Redesigning a nanobody against YtxJ

The target is the bacillithiol system redox-active protein YtxJ from Membranihabitans.

Target sequence: MKNIKELQSTEDLDLLIERSKEKPQIIFKHSTSCSISAFVKNRVYKQLKSDSQDLDFNYLDLIQYRNISNLIADRFQVIHESPQIIVVSKGQSIYNASHLDISMDALPVVLEKIS

Starting nanobody, numbered sequentially rather than by an antibody scheme: QVQLVESGGGLVQAGGSLKVSCAASGRTFSINVMAWFRQAPGKEREFVSGINRGGITRYADSVKGRFTISRDNTKNTVSLQMDSLKPEDTAVYYCAAVGPNYGPTDDPKLYDYWGQGTQVTVSS

The two are predicted to dock like this:
């Protein structure tokens, strides 16, 4: 099973930004109180388990950590959505998708472009 | 398939202003980001500015405060107003575009469509 990091502090976000200088970081923002977000999360996690790709995956519970969600939107200049996936490379958001537009199949394409 | 055509390049004196434009045609509904890159002789192609359909902009540090990017989503055009021009702004300016879900990033590898470029020359 892939190791999923959780974002629970501003320090976690700072470390993510530093890691993004060497390897793209994936942020998945999830609302624990939203059925569409739960559906998308189950689909994303199913693909993570079945895919052999080595992805740096970072989970955010945006209900519990709204301050981190707000920092992400401000820092990366991405409009907040839930659920939302954001790909960060070299400290920048290079890709994002929200709601039912989220697809793990898009990530290999994005990652190949910047490799 | 998307085609990008730049216009508005030319010769201008240092301190002057110039506006370059790019028109997109073809399957333009699939374009989210339009951006400007430039390449001076002997240098690598570098990011200048980008804008998405929602109006989120990004600028290279070297042009912030002097250049303004704007976009007309109904005409599928992007423009770059260049003020306070310097000789080091001399370059071929390229329009670039990429589809849904991408942001206005400074990595040219992320852009799928490119124009042929328009020359901007700033004399001292």
């Amino acid at each position: 099973m892939k190791n999923i990091k959780e974002l629970q502090s501003t320090e976690d976000l700072d470390l993510l930004i530093e890691r993004s200088k060497e390897k793209p970081q994936i942020i998945f923002k999830h609302s624990t109180s939203c059925s569409i977000s739960a559906f998308v999360k189950n689909r994303v996690y199913k693909q993570l388990k079945s895919d052999s790709q080595d992805l740096d995956f970072n989970y955010l519970d945006l209900i519990q950590y709204r301050n981190i969600s707000n920092l992400i939107a401000d820092r990366f200049q991405v409009i907040h959505e839930s659920p939302q996936i954001i790909v960060v490379s070299k400290g920048q958001s290079i890709y994002n998708a929200s709601h039912l537009d989220i697809s793990m199949d898009a990530l290999p394409v994005v990652l190949e472009k910047i490799s | 398939q998307v085609q990008l055509v730049e216009s508005g390049g030319g010769l201008v004196q240092a301190g002057g202003s110039l506006k370059v434009s790019c028109a997109a045609s073809g399957r333009t509904f699939s374009i989210n980001v339009m951006a400007w890159f430039r390449q001076a002789p002997g240098k690598e192609r570098e990011f200048v500015s980008g804008i998405n359909r929602g109006g989120i902009t990004r600028y290279a540090d070297s042009v912030k405060g002097r250049f303004t990017i704007s976009r007309d989503n109904t005409k599928n055009t992007v423009s770059l107003q260049m003020d306070s021009l310097k000789p080091e702004d001399t370059a071929v300016y390229y329009c670039a575009a990429v589809g849904p879900n991408y942001g206005p990033t400074d990595d040219p590898k992320l852009y799928d469509y490119w124009g042929q470029g328009t020359q901007v020359t700033v004399s001292s």

Every structure here is predicted, and every binding outcome is computed from those models rather than measured.

1. Would I56K tighten or loosen the grip on the target? Loosen it, the prediction says. Ile56, in the binder's CDR2 loop, rests against the target's Gln77. Lysine keeps that contact and adds a hydrogen bond to the same residue's backbone, so the contacts don't explain the loss. The starting design remains the current lead.

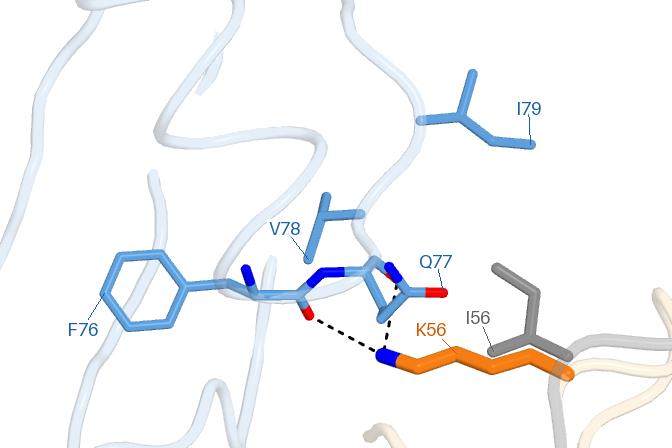
I56K near the target's Gln77 and Val78, with the old side chain gray, the new one orange and target residues blue. Each close-up shows one of several predicted models, with close polar atoms joined by dashes; only those that persist from model to model count as bonds in the text.

2. What's the verdict on Y102W+T105H? Unfavourable, with far weaker predicted binding. In the binder's CDR3 loop, Tyr102 lies against the target's Tyr95, Val110 and Lys113, while Thr105 touches the target's Ile94. The variant has no reliably modelled binding position. Both replacements are larger, so crowding is plausible, but either could be responsible.

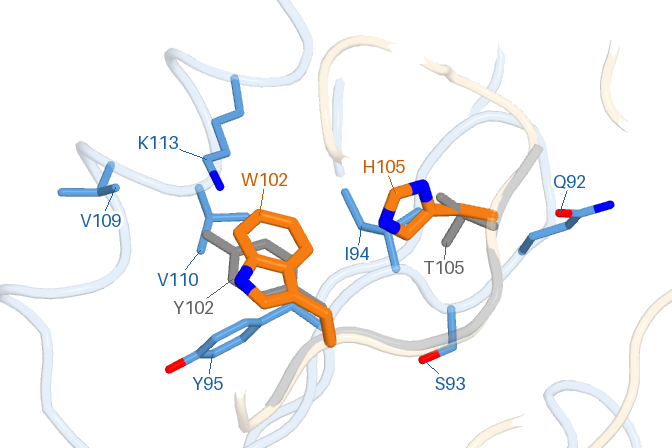
Y102W+T105H with the target's Ile94, Tyr95, Val110 and Lys113.

3. Before R58N+N101R+G103E+K109V goes on an order sheet, does it hurt binding? Yes, predicted binding suffers badly. In the current lead, Arg58 hydrogen-bonds to the target's Gln92, and Lys109 to the backbone of the target's Ser115. The binder's Asn101 and Gly103 pair backbone to backbone with the target's Asn96 and Ile94. With all four replaced, no convincing complex emerges.

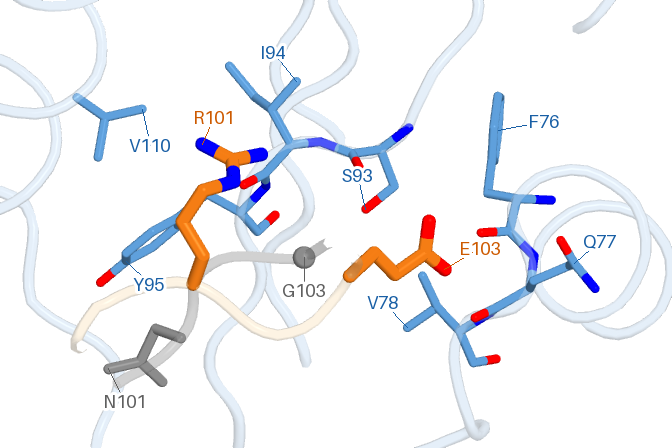
N101R+G103E laid onto the earlier design's pose, near the target's Ser93, Ile94 and Tyr95.

4. Is I56M+G103N at least as good as the current lead? Yes, and it is predicted to surpass it. Met56 touches the target's Gln77 as isoleucine does. Asn103 keeps the backbone bond to the target's Ile94, and now also nestles against that residue and hydrogen-bonds to neighbouring Ser93. Those additions suggest Asn103 drives the gain, though neither change is tested alone. Both carry forward.

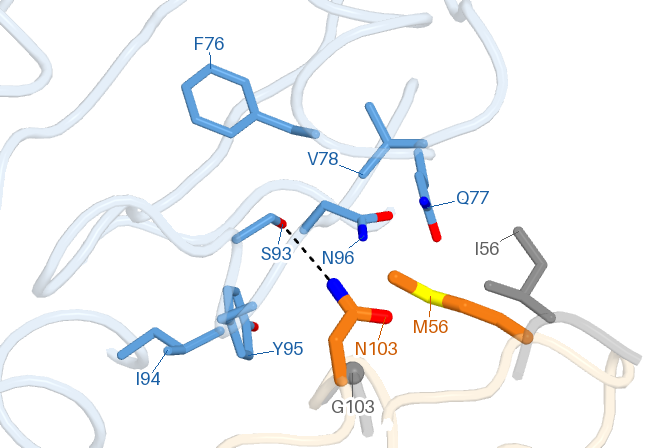
I56M+G103N with the target's Gln77, Ser93 and Ile94.

5. Would R58P+Y102V strengthen or weaken the hold? Weaken it greatly, by prediction. The binder gives up Arg58, which leans on the target's Gln92, along with the Tyr102 ring, and can no longer be placed with confidence. Valine may be too short to replace the ring, and proline may distort the backbone.

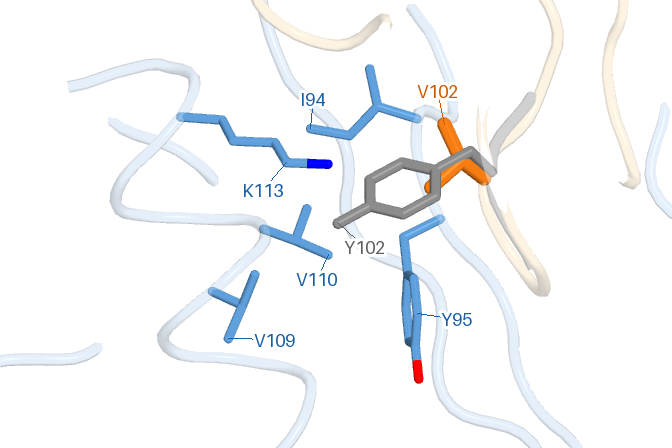
Y102V with the target's Tyr95, Val110 and Lys113.

6. How does N103S fare? Unfavourably, with weaker computed binding. Serine preserves the backbone bond and packing with the target's Ile94, but hydrogen-bonds to the backbone of the target's Ser93, where asparagine reaches the side chain. The binder's Asn101 gains some contact with the target's Asn96, without making up the difference. Asparagine's longer reach seems to suit position 103 better.

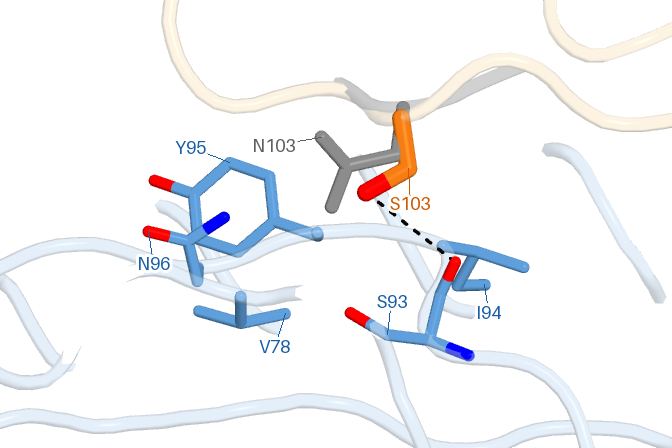
N103S with the target's Ser93, Ile94 and Asn96.

7. Does M56I+N101G+N103P+P104V hurt binding? Yes, modelled binding suffers. Gly101 retains only the backbone pairing with the target's Asn96. Pro103 still touches the target's Ile94 but makes no hydrogen bonds, as might be expected without a backbone NH or polar side chain. Ile56 and Val104 find no steady partner, and the binder's Thr105 and Lys109 lose contacts, although Tyr102 gains a hydrogen bond to the target's Lys113.

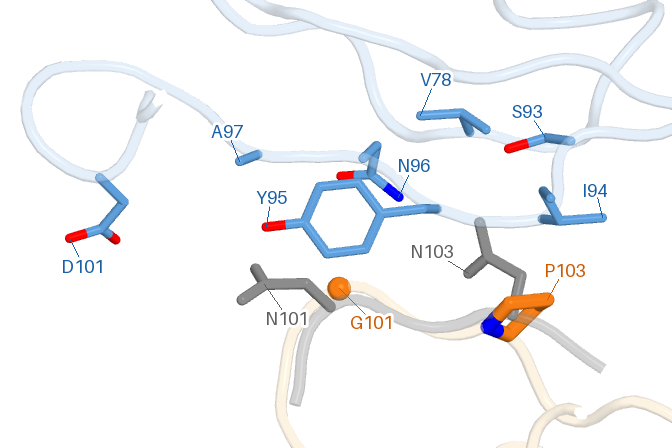
N101G+N103P with the target's Ser93, Ile94, Tyr95 and Asn96.

8. Does Y102Q clear the bar set by the current lead? No, it is predicted to fall far short. This change alone leaves the nanobody without a dependable placement. Glutamine is polar and flexible, and probably cannot replace the broad aromatic face that Tyr102 presents to the target's Tyr95, Val110 and Lys113.

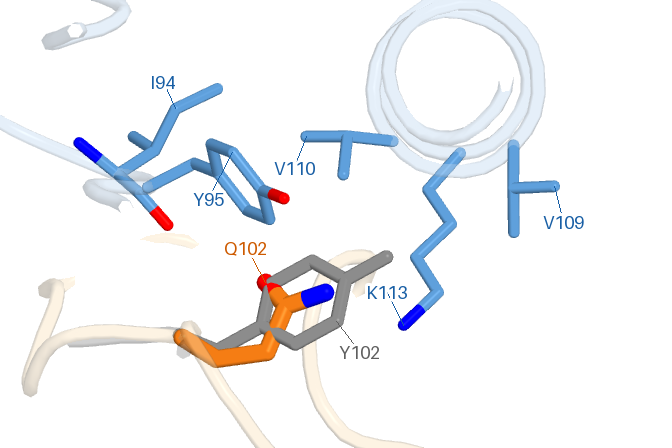
Y102Q with the target's Tyr95, Val110 and Lys113.

9. Would P100K+D112E tighten or loosen the grip? Loosen it, in the model. Pro100 only grazes the target's Tyr95, whereas Lys100 forms a salt bridge with the target's Asp101. However, the target's Lys113 loses both its salt bridge to the binder's Asp112 and its hydrogen bond to the binder's Leu110 backbone. The trade appears poor, and keeping the negative charge at position 112 does not guarantee keeping the bridge.

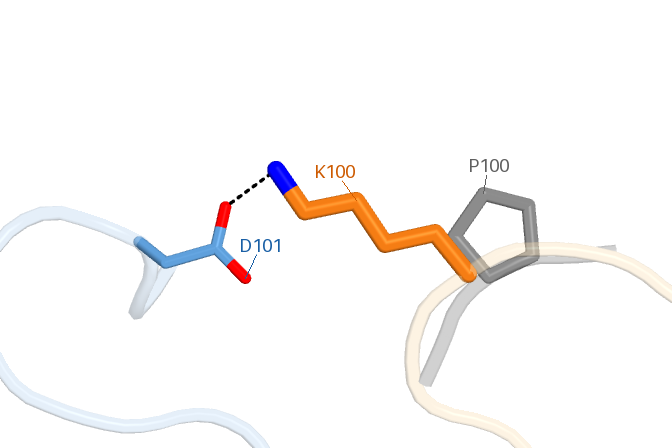
P100K with the target's Asp101.

10. What's the verdict on M56S+K109Q? Unfavourable: binding is expected to weaken. Ser56 loses methionine's contact with the target's Gln77. Lys109 lies against the target's Ile114 and bonds to the backbone of adjacent Ser115, while glutamine merely brushes the target's Lys113 and Ser115. Both shorter side chains may lack the necessary reach.

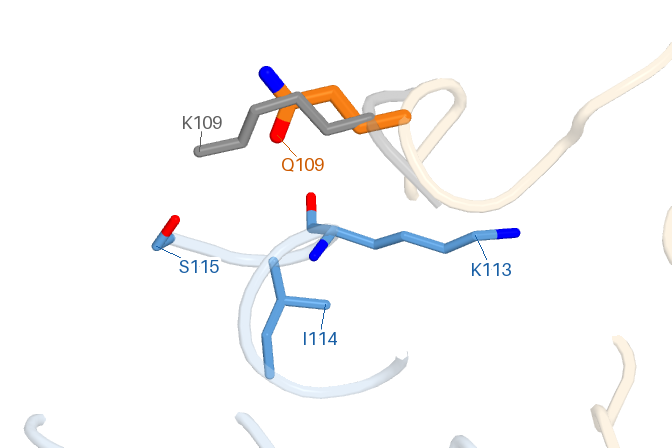
K109Q with the target's Lys113, Ile114 and Ser115.

11. Would ordering R58S+P100T+Y102K+K109N mean giving up binding strength? Yes, a great deal, the prediction suggests. Side chains that meet the target's Gln92, Tyr95 and Ile114 are all replaced, and no trustworthy arrangement results. Losing the binder's Tyr102 could be enough, given round 8, though the other changes may contribute.

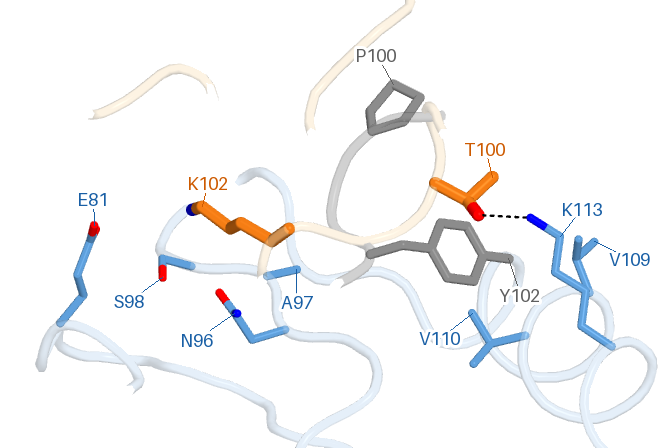
P100T+Y102K with the target's Asn96, Ala97, Val110 and Lys113.

12. Can N101V at least match the current lead? No, its computed binding falls well short. Besides pairing with the backbone of the target's Asn96, the binder's Asn101 touches the target's Tyr95 and hydrogen-bonds to its Asp101. With valine, the binding position becomes uncertain. A nonpolar side chain that branches close to the backbone may fit this partly polar spot badly.

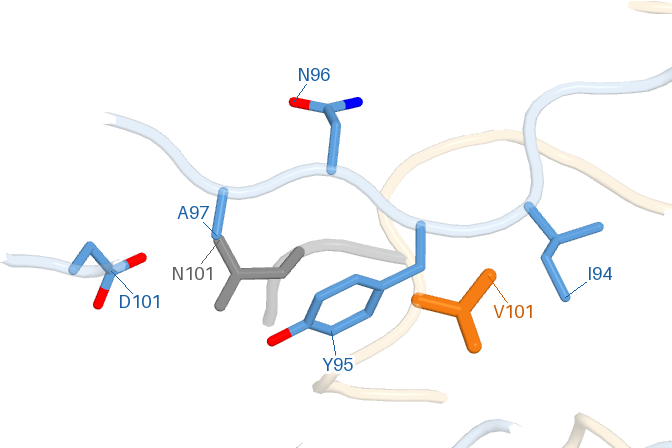
N101V laid onto the earlier design's pose, near the target's Tyr95, Asn96 and Asp101.

13. Would Y102E+N103D+T105I+L110W firm up or relax the hold? Relax it sharply, according to the prediction. No clear complex forms in the model. Two acids replace residues that meet the target's Ile94, Tyr95 and Val110, and bulky tryptophan replaces a leucine seated against the target's Ile94 and Ile114. Buried charge and crowding are both possible causes.

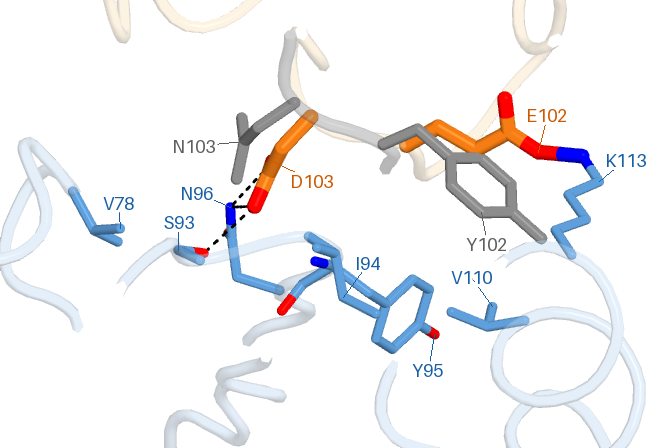
Y102E+N103D with the target's Ser93, Ile94, Tyr95 and Val110.

14. How does N101Q+Y102R turn out? Very unfavourably, with much weaker predicted binding. Both original residues sit against the target's Tyr95, and the variant finds no credible docking position. Arginine's flat, charged tip may be another poor substitute for the tyrosine ring, although its effect can't be separated from glutamine's.

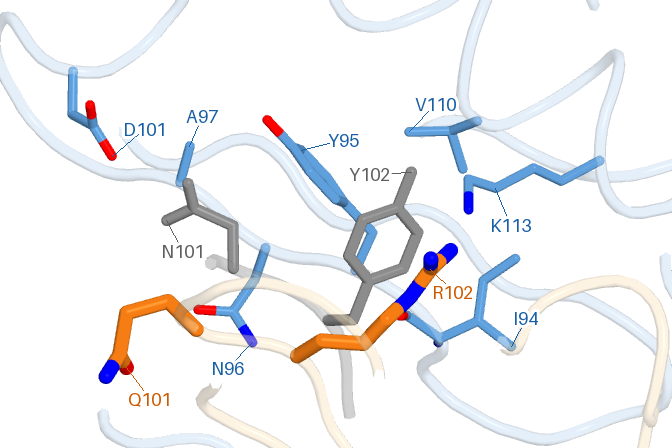
N101Q+Y102R laid onto the earlier design's pose, near the target's Tyr95, Asn96 and Lys113.

15. Is T105E harmful to binding? Yes, severely so in the prediction. Thr105 rests on the target's Ile94, and with glutamate there the model cannot settle on a complex. A longer, charged side chain is probably costly beside this hydrophobic residue, where it may shed water without gaining a partner.

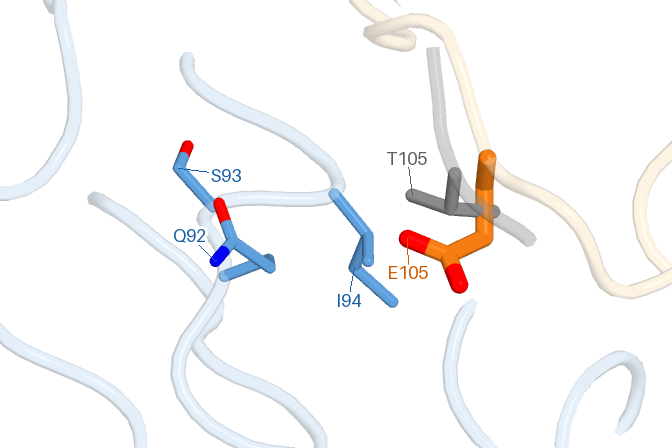
T105E with the target's Gln92, Ser93 and Ile94.

16. Does K109R measure up to the current lead? Yes, and its predicted binding is stronger. Arginine keeps lysine's contact with the target's Ile114 and its bond to the Ser115 backbone, and adds a hydrogen bond to the backbone of that same Ile114. Its forked guanidinium group can serve neighbouring carbonyls at once, which apparently outweighs sitting near the target's positively charged Lys90. The change carries forward.

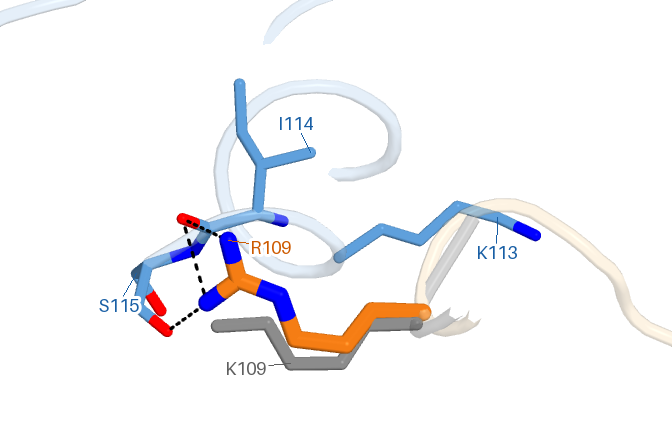
K109R with the target's Lys113, Ile114 and Ser115.

17. Would M56K+R58S+N103F+R109N tighten or loosen the grip? Loosen it drastically, the model indicates. In the current lead, Asn103 hydrogen-bonds to the target's Ser93 and Asn96, which a phenylalanine side chain cannot do. The binder also gives up Met56 and both arginines, so its failure to find a reliable position can't be pinned on one change.

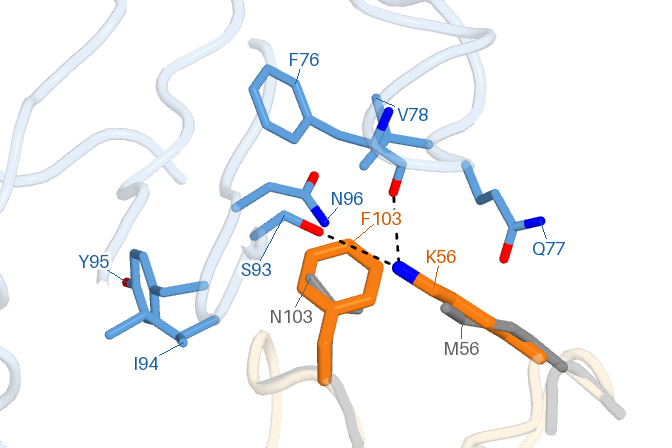
M56K+N103F with the target's Gln77, Ser93, Ile94 and Asn96.

18. What's the verdict on N52S+N101H+P104V+T105S? Favourable: predicted binding improves. His101 keeps the contact with the target's Tyr95 and the backbone pairing with its Asn96, adds another bond to that backbone, and reaches the target's Ala97 and Asp101. The binder's Asn103 gains packing against the target's Ser93 and a bond to its Tyr95 backbone. Elsewhere on the binder, position 52 still makes no steady contact, Val104 and Ser105 only skim the target, and Arg58 stops leaning on the target's Gln92. Histidine's flat, polar ring is a plausible source of the gain, but it is never tested alone. All four changes carry forward.

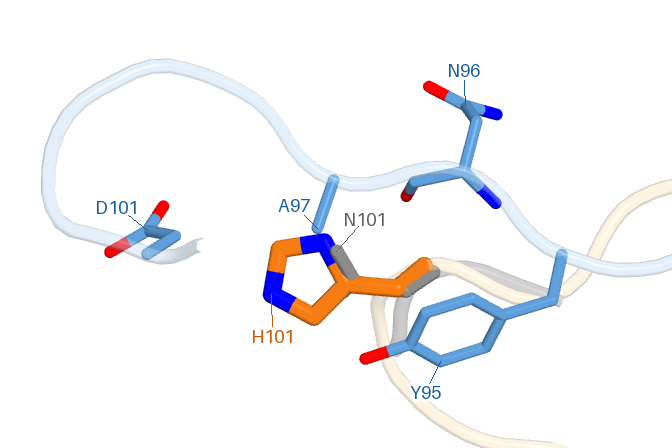
N101H with the target's Tyr95, Asn96, Ala97 and Asp101.

The best design overall comes from round 18 and carries N52S+I56M+N101H+G103N+P104V+T105S+K109R. Its interface is confidently modelled, and it is predicted to bind far better than the start.

Final sequence: QVQLVESGGGLVQAGGSLKVSCAASGRTFSINVMAWFRQAPGKEREFVSGISRGGMTRYADSVKGRFTISRDNTKNTVSLQMDSLKPEDTAVYYCAAVGPHYNVSDDPRLYDYWGQGTQVTVSS

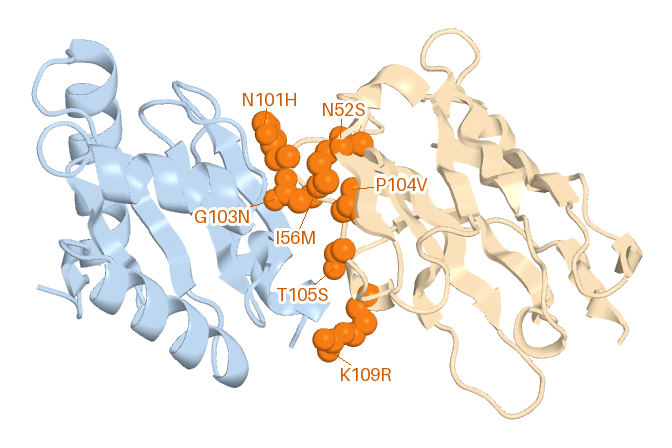
The final complex, with the target pale blue, the binder pale orange and side chains that differ from the start as orange spheres.

The predictions favour a binder whose CDR3 pairs backbone to backbone with the target's strand at Ile94 and Asn96 while also covering the nearby helix. At binder position 102 they favour tyrosine, lying across the target's Tyr95, Val110 and Lys113. Every variant that replaces it fares far worse, though only glutamine is tested alone. On either side, they prefer polar residues that can both pack and hydrogen-bond: histidine or asparagine at 101, and asparagine at 103.

Around the target's Lys113, Ile114 and Ser115, the favoured binder offers Arg109 for hydrogen bonds to the backbone, Leu110 for hydrophobic packing and Asp112 for a salt bridge. In CDR2, Met56 maintains contact with the target's Gln77.

The clearest things to avoid in the binder, by these predictions, are losing Tyr102 and placing valine at 101 or glutamate at 105, with smaller penalties for serine at 103 and lysine at 56. A new hydrogen bond or salt bridge is no promise of improvement: the predicted gains here come from variants that add contacts while keeping the central ones intact.